Q: The target is a putative NAD(P)H nitroreductase from Gammaproteobacteria, and the binder is a nanobody.

Target: MQAMELLLNRNSHPKLTEPVPRGLALERIYQAALRAPDHAGLTPWRFIEFSGKGLDALGEIFAEAQLQQQPGTDIEELNRLRMMPYRAPLLIAVVARIQEHPKVPVSEQLLSAGCAAHALLLAAEAEGFAGIWRSGWLCFDPHVKASLKLAAQDELVGFIYLGTPAGRRKQLPERQLADFVERWV

Starting nanobody: EVQLVESGGGVVQPGGSLRLSCAASGFEVDDYIMSWVRQAPGKGPEWVSSIAVVGGKTLYADSVKGRFTISRDNSKNTLYLQMNSLRPEDTALYYCARDGDDDDSGRLGRGVTHSSQGTLVTVSS

Here is the predicted structure of the unmutated complex.
Amino acid sequence: MQAMELLLNRNSHPKLTEPVPRGLALERIYQAALRAPDHAGLTPWRFIEFSGKGLDALGEIFAEAQLQQQPGTDIEELNRLRMMPYRAPLLIAVVARIQEHPKVPVSEQLLSAGCAAHALLLAAEAEGFAGIWRSGWLCFDPHVKASLKLAAQDELVGFIYLGTPAGRRKQLPERQLADFVERWV
Amino acid sequence: EVQLVESGGGVVQPGGSLRLSCAASGFEVDDYIMSWVRQAPGKGPEWVSSIAVVGGKTLYADSVKGRFTISRDNSKNTLYLQMNSLRPEDTALYYCARDGDDDDSGRLGRGVTHSSQGTLVTVSS
């Protein structure tokens, strides 16, 4: 695959099926994420992979988080949350491992983990798969973070859902460079 | 528009079987978590079963495990509930529901469900 073709055409795919990246393909995807820009070489990343029974465990964590916020939540909503990991057969939680450093602010470490998450998506497409980066209230929930053993200062960047794309492909947005690029010449 | 139309209810003797169908339009049944819910006379709604978007993952209420089977046929865009070994306490209005998706923007959160009107199942001798 041509590198510019990948960069220009990568898109989010919300419905993802088997097959998933495995073996050498998955190793290359993770290795690509480890190439994220990283001030002072802090490697402020942790990846948590969920598949099979791991998806059940993650779903239970989501339902537990809902119950702690709203103890009266009906069983239908809890079961919806238990099933949310089953929107793809492979999930990767991306954690920003944050540390105090005299020269590297928290924001740069978080950006580095975000670059790693984006690289997972790019590498998955380069390997013939697809994905979507999902975030929302569950990524900020204290119970979810504690259950995944995040340190108090760490941040859950999001969940990268991976697999073979199914269903309708989203249209790429048209954007004008003049809206975003300012030149000082 | 989103529509869910169920069918297959009726009167059956204890120990009998019924298959409920829920035909969907305006969306694909395999894009959403789909559920069956029932409401017995004078009682609140009781969740019966759900099926995940991918992987064939299903969940059942303890009261129906081993007797009921949720499935879908994506070519017919239809959700099913196979009900076997029916008991008088299974008498209820049965309806199907679609979860409110977090949408294609990649957000995780709570959704608004869409429901059908219901089909009556009566289990009596």
């Amino acid at each position: 695959m041509q590198a510019m073709e990948l960069l220009l055409n990568r898109n989010s795919h919300p419905k993802l099926t088997e097959p998933v990246p495995r073996g050498l393909a998955l190793e290359r995807i993770y290795q690509a994420a480890l190439r994220a820009p990283d001030h002072a070489g802090l490697t402020p990343w942790r990846f948590i992979e969920f598949s099979g029974k791991g998806l059940d465990a993650l779903g239970e964590i989501f339902a537990e988080a809902q119950l702690q916020q709203q103890p009266g939540t009906d069983i239908e909503e809890l079961n919806r949350l238990r099933m949310m990991p089953y929107r793809a057969p492979l999930l990767i939680a991306v954690v920003a491992r944050i540390q105090e450093h005299p020269k590297v602010p928290v924001s740069e470490q978080l950006l580095s983990a975000g670059c790693a998450a984006h690289a997972l998506l790019l590498a998955a497409e380069a390997e013939g798969f697809a994905g979507i980066w999902r975030s929302g209230w569950l990524c900020f929930d204290p119970h979810v973070k504690a259950s995944l053993k995040l340190a108090a200062q760490d941040e859950l960047v999001g969940f990268i859902y991976l697999g073979t794309p199914a269903g309708r492909r989203k249209q790429l947005p048209e954007r004008q460079l003049a809206d975003f690029v300012e030149r000082w010449v | 528009e989103v529509q869910l139309v169920e069918s297959g209810g009726g009167v059956v003797q204890p120990g009998g079987s019924l298959r409920l169908s829920c035909a969907a339009s305006g969306f694909e049944v395999d894009d959403y978590i789909m559920s069956w819910v029932r409401q017995a006379p004078g009682k609140g709604p009781e969740w019966v079963s759900s099926i995940a978007v991918v992987g064939g993952k299903t969940l059942y209420a303890d009261s129906v495990k081993g007797r009921f089977t949720i499935s879908r046929d994506n070519s017919k865009n239809t959700l099913y509930l196979q009900m076997n070994s029916l008991r008088p306490e299974d008498t209820a209005l049965y309806y199907c529901a679609r979860d409110g998706d977090d949408d294609d923007s990649g957000r995780l959160g709570r959704g608004v469900t869409h429901s059908s009107q219901g089909t009556l199942v009566t289990v009596s001798s």

How does the starting design sit?

A: All structures and outcomes here are computed predictions, with no binding measurements behind them. Numbering is sequential along each chain, not an antibody scheme.

The nanobody's I33, W47, S50, A52 and L59 cover a target helix around N79 and M83, while its V53 and V54 meet the loop that follows. Its long third binding loop pairs backbone to backbone with target S135 and sets L108 against target R134, L138 and F159.

Q: What does D104Y+L108H do in round 1?

A: It is predicted to leave binding about the same, so the starting design remains the parent, the best design so far. Binder residue 104 moves from target K170 to R134. Residue 108 leaves the patch around target L138 and F159 for Q69 and W137. The pose shifts, losing the backbone bonds to target S135, though a new salt bridge from binder D99 to target R80 may compensate.

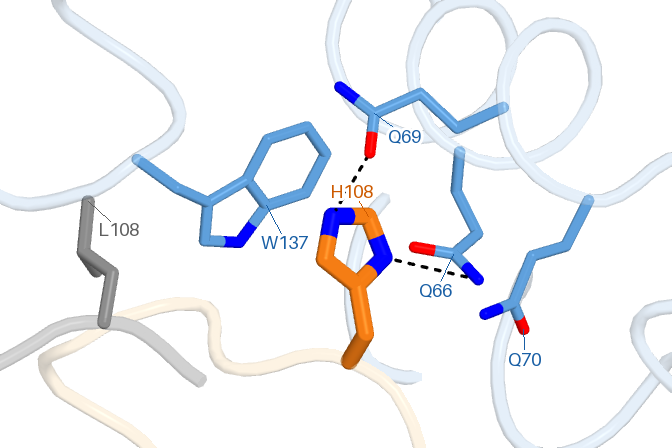
L108H near target Q66, Q69, Q70 and W137, with the old binder laid onto the new pose, the old side chain gray, the new one orange and target residues blue. The close-ups each come from a single predicted structure, whose polar contacts are dashed; the text follows the consensus of the predictions, so the two can differ.

Q: And I51L+L108I in round 2?

A: This pair is predicted to improve binding and becomes the parent. Binder residue 51 only grazes target M83, before and after. I108 lacks leucine's packing and its backbone bond to target S135, merely brushing W137. These contacts do not explain the gain.

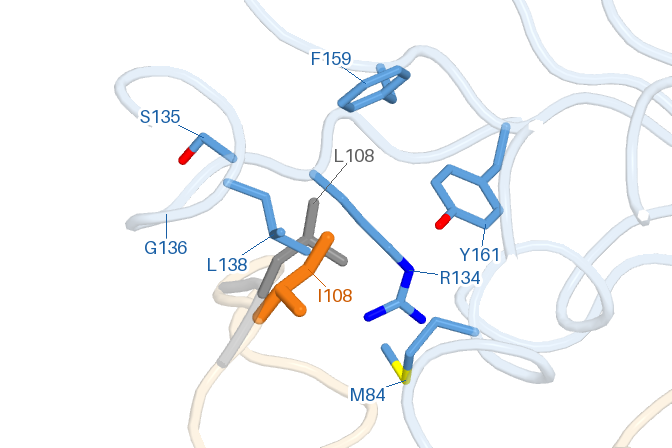
L108I among target M84, R134, S135, L138 and F159.

Q: What comes of L59V+I108E in round 3?

A: It is predicted to impair binding severely and is dropped. The parent's L59 rests on target N79, R82 and M83, but the variant has no reliable pose to compare. Shortening that side chain or putting a charge near a largely nonpolar patch could be responsible.

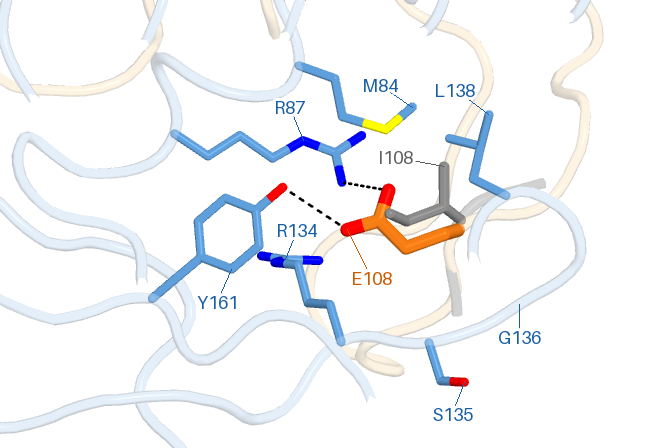
I108E with target M84, R87, R134 and L138.

Q: Round 4 makes a single mutation, A52V. How does it fare?

A: Valine is predicted to impair binding greatly, so alanine stays. Binder A52 fits against target M83 and Y86, and with valine the nanobody cannot be placed with confidence. There is probably too little room for a branched side chain.

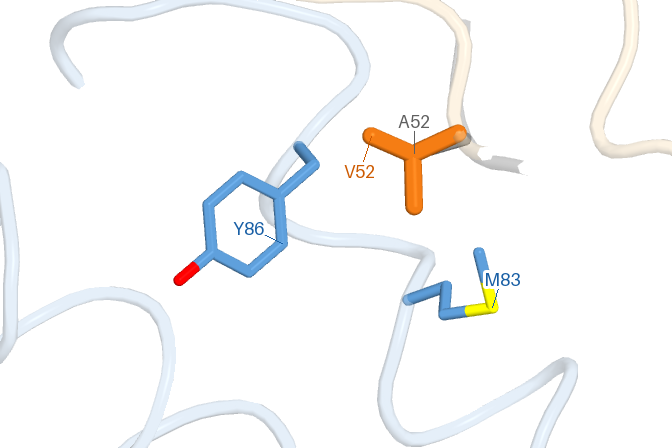
A52V beside target M83 and Y86.

Q: What about D103L+D104Y in round 5?

A: Predicted binding is essentially unchanged, and the parent stands. Neither aspartate holds a steady contact in this parent. L103 now lies against target P14, K15 and R87 and makes a backbone hydrogen bond to R134, while Y104 reaches target P14, R168 and K170. The added contact brings no evident benefit.

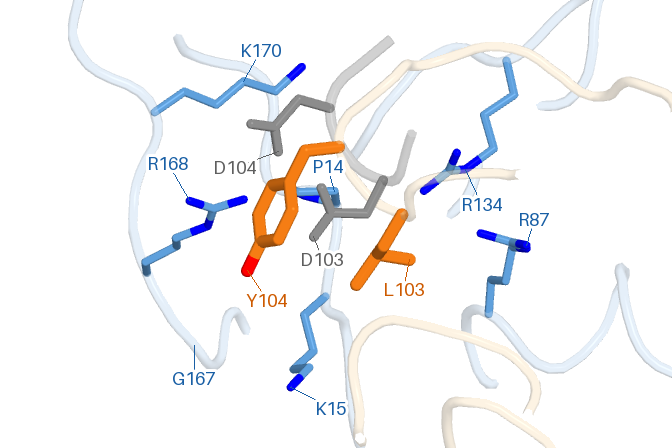
D103L+D104Y with target P14, K15, R87, R134, R168 and K170.

Q: How does D104T+G109I turn out in round 6?

A: It is predicted to be roughly neutral and is not kept. Previously unengaged, binder residue 104 gains packing and a backbone hydrogen bond with target K170. Residue 109 goes from skimming target E77 and R80 to bonding R80 through its backbone, and binder I108 settles on target S135. Again, more contact does not mean a better prediction.

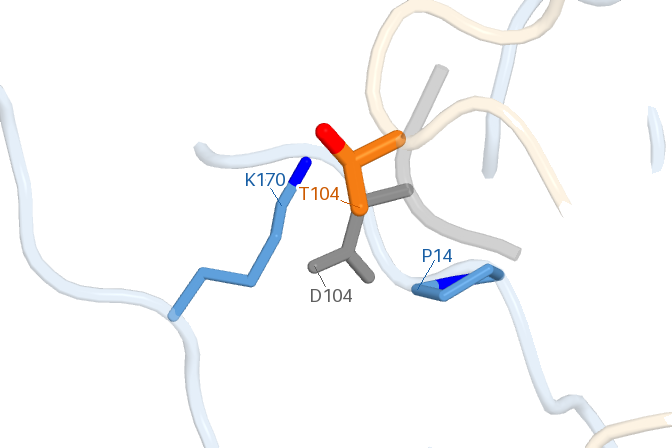
D104T near target P14 and K170.

Q: Round 7 brings D103P+D104R. What happens?

A: Together they are predicted to improve binding, and both carry forward. Where the aspartates had no stable partners, P103 lightly touches target P14, R87 and I132, and R104 leans on target P14. Binder D31 gains a backbone hydrogen bond to target R87, and binder D101 packs against target M84 and R87. Proline may stiffen the loop in a useful shape, but this round does not separate the mutations.

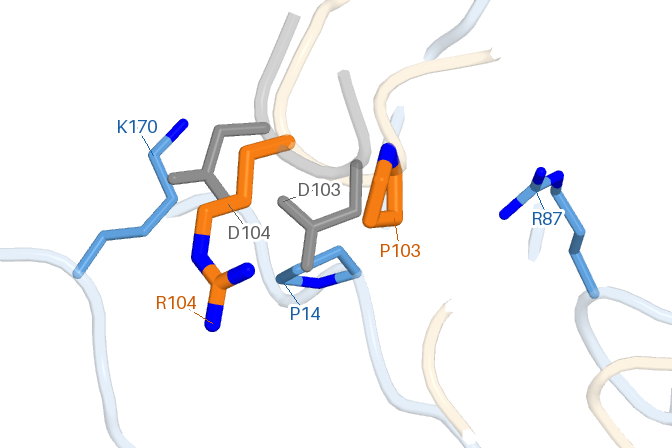
D103P+D104R alongside target P14, R87 and K170.

Q: What is the result of I108F+V112I in round 8?

A: The pair is predicted to improve binding, giving a new parent. By now binder I108 sits against target M84, R134, S135 and L138. Phenylalanine keeps those contacts and the backbone bond to S135, and extends to target F159. Binder residue 112 goes from grazing target E76 to packing against it. Binder I33 also gains target M84, while R104 loses its hold on target P14. Larger nonpolar side chains plausibly fill the space better, though neither can take sole credit.

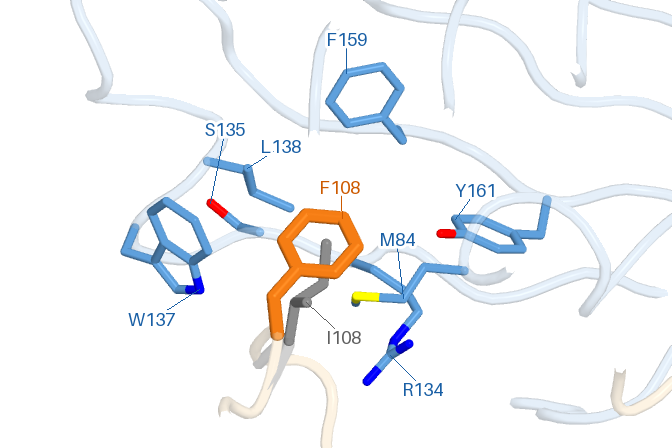
I108F among target M84, R134, S135, L138 and F159.

Q: And P103D+I112V in round 9?

A: Restoring these starting residues is predicted to impair binding, so P103 and I112 stay. Valine loosens the contact with target E76, and of proline's light contacts, aspartate keeps only target P14. Hydrogen bonds from binder D101 to target R87 and from binder R110 to target Q66 also disappear. At least one of the replaced residues seems to matter.

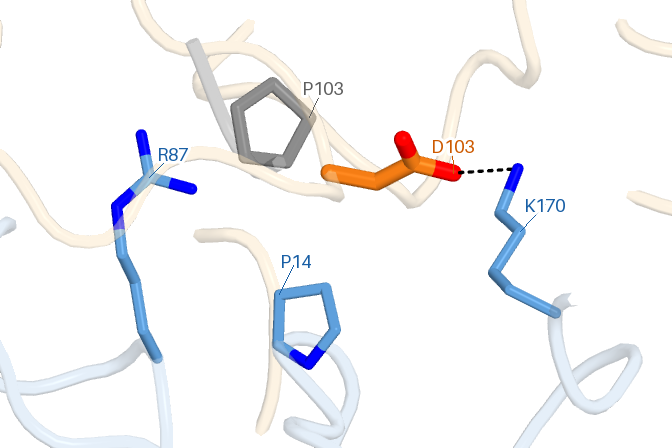
P103D near target P14, R87 and K170.

Q: Round 10 tests V54M+R110W. With what effect?

A: It is predicted to impair binding and is set aside. M54 retains valine's contacts with target Y86, R87 and A88 and adds P89. Tryptophan, however, gives up arginine's hydrogen bonds to target Q66 and Q69 and its packing on W137, perhaps because a rigid ring cannot match that flexible, polar reach. Binder D99 also loses its salt bridge to target R87, and binder G109 its bond to target R80.

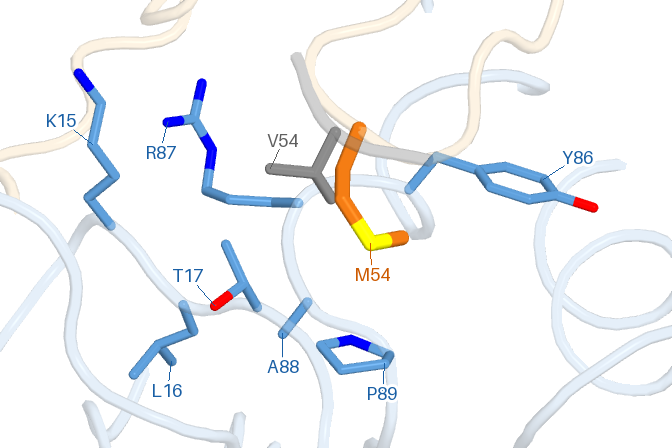
V54M with target Y86, R87, A88 and P89.

Q: What follows from L59P+R110G in round 11?

A: These mutations are predicted to impair binding sharply, and neither is kept. P59 still meets target N79 and M83, although proline may strain the nanobody's backbone. Glycine has no side chain to reach target Q66, Q69 or W137. Binder A52 also comes off target Y86, and binder D99 loses its bridge to target R87.

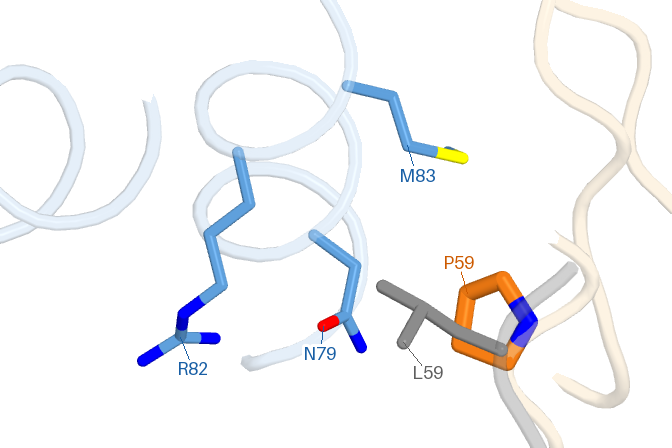
L59P beside target N79, R82 and M83.

Q: How about V53E+G109Q in round 12?

A: The parent stays, as this pair is predicted to impair binding heavily. Binder residue 53 adds a salt bridge to its packing on target R87, and residue 109 keeps its backbone bond to target R80. But binder A52 loses target M83 and Y86, and binder D31 loses its bond to target R87. The attractive charge pair may be outweighed by a poorer fit nearby.

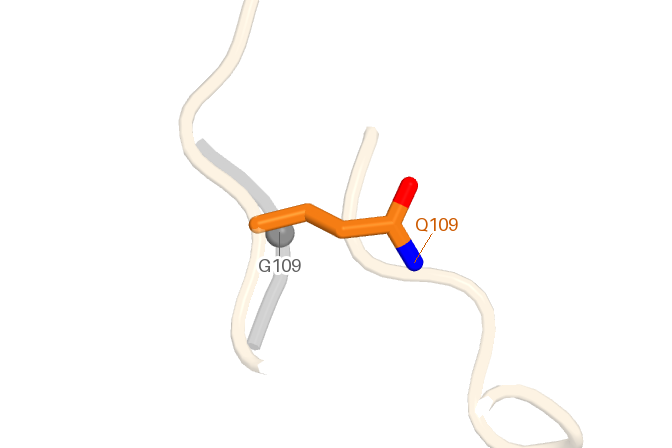
G109Q, with no target residue close enough to draw.

Q: What does S35R+R104Y do in round 13?

A: It is predicted to impair binding and is discarded. Serine hardly reaches target E76, whereas R35 forms a salt bridge with it but also brings a positive charge close to target R80. Y104 trades a faint touch on target K170 for packing on P14 and a hydrogen bond to the R168 backbone. Meanwhile, binder I33, W47 and D99 lose contacts with target R80, I75 and R87, respectively. Repulsion or crowding at the helix could explain this.

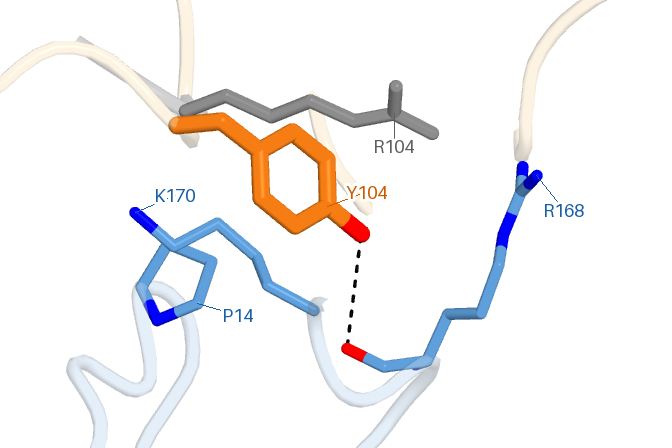
R104Y with target P14, R168 and K170.

Q: And D31E in round 14?

A: This mutation alone is predicted to improve binding, and it joins the parent. Glutamate keeps the salt bridge to target K15 and the backbone bond to R87, and now packs against K15 too. Its extra methylene probably lets it lie along the lysine while the charges stay paired. Binder R104 also regains target P14.

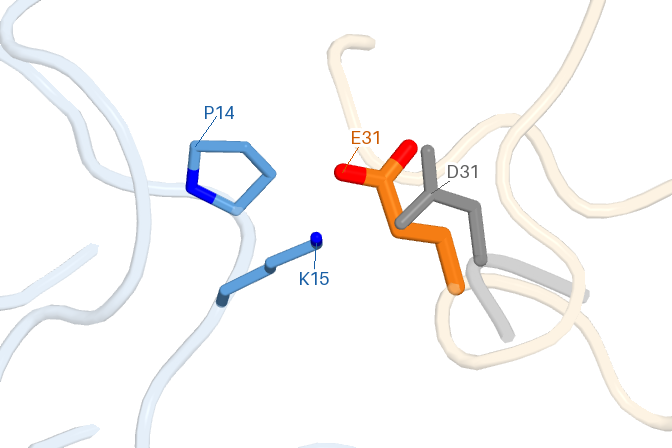
D31E next to target P14 and K15.

Q: Round 15 has S105T+R110Q. How does it come out?

A: The combination is predicted to impair binding, so it is left behind. T105 loses serine's backbone hydrogen bond to target R134. Q110 still rests on target W137 but lacks arginine's bond to Q66, and the bridge from binder D99 to target R87 goes too. Either mutation could be disturbing these polar links.

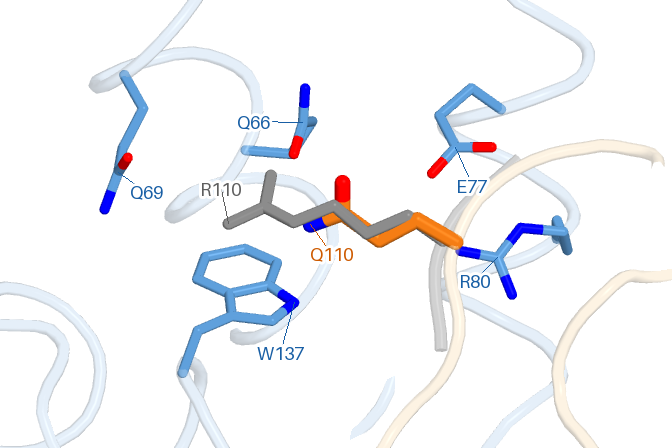
R110Q among target Q66, Q69, E77, R80 and W137.

Q: What happens with G111V in round 16?

A: It is predicted to impair binding drastically, and glycine stays. Binder G111 bonds to target E77 through its backbone, while valine only brushes target R80. Binder D101 loses its backbone bond to target R87, and F108 slips off target G136. The loop likely needs glycine's small size or backbone freedom here.

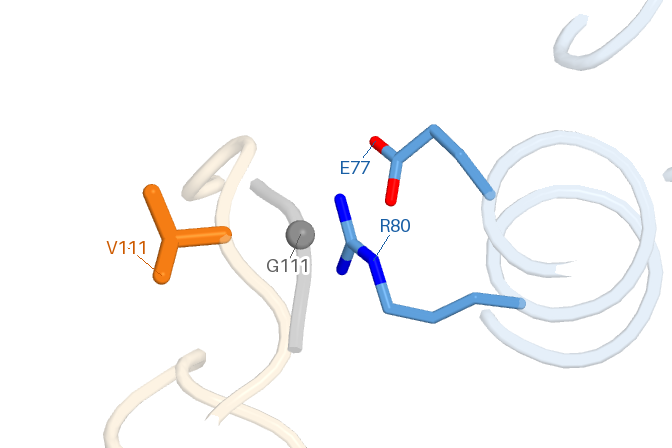
G111V near target E77 and R80.

Q: And R104N in round 17?

A: Predicted binding holds about level, so the parent keeps arginine. R104 packs against target P14, whereas asparagine just skims P14 and K170. That packing appears dispensable, which hints that proline mattered more in round 7.

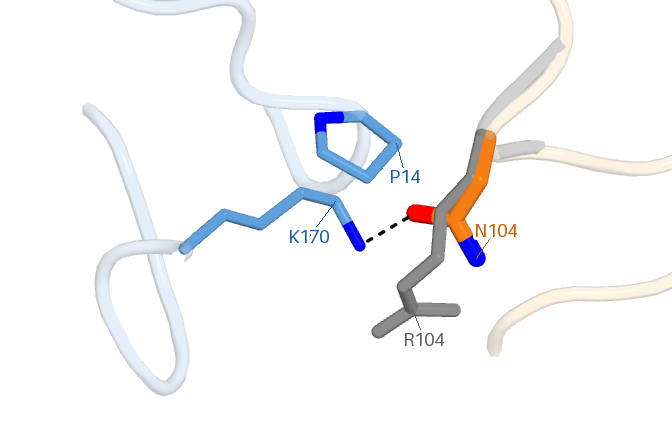
R104N beside target P14 and K170.

Q: Which design is best overall?

A: The parent from round 14, which is predicted to bind far better than the start, with a confidently modelled interface. It carries D31E+I51L+D103P+D104R+L108F+V112I.

Its sequence: EVQLVESGGGVVQPGGSLRLSCAASGFEVDEYIMSWVRQAPGKGPEWVSSLAVVGGKTLYADSVKGRFTISRDNSKNTLYLQMNSLRPEDTALYYCARDGDDPRSGRFGRGITHSSQGTLVTVSS

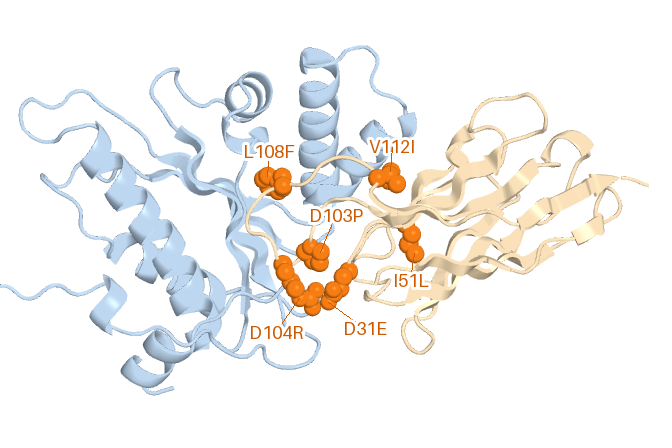
The whole final complex, with the target pale blue, the binder pale orange and side chains that differ from the start as orange spheres.

Q: What does this target want from a binder?

A: The predictions favor a close, mostly nonpolar fit over the target's helix and loop from I75 to A88, supplied by binder I33, W47, A52, V53, V54 and L59. Charged residues complete that surface: binder D30 and E31 pair with target K15, binder K57 with target D56, and binder D99 and D101 with target R80, R87 and R134. At position 31, glutamate is preferred to aspartate.

In the binder's long loop, they favor backbone hydrogen bonds to target E77, R80, R134 and S135. The preferred side chains are phenylalanine at 108 against target M84, L138 and F159, arginine at 110 reaching target Q66 and W137, proline at 103 and isoleucine at 112, although the evidence for these comes from paired mutations. Position 104 looks tolerant.

The predictions argue against adding bulk at binder A52 or G111, where valine alone is very costly. Less directly, they discourage replacing binder L59 or R110, putting an acid at 108, or placing a positive charge beside target R80. A new contact or salt bridge is no assurance of better predicted binding, especially when established contacts are lost around it.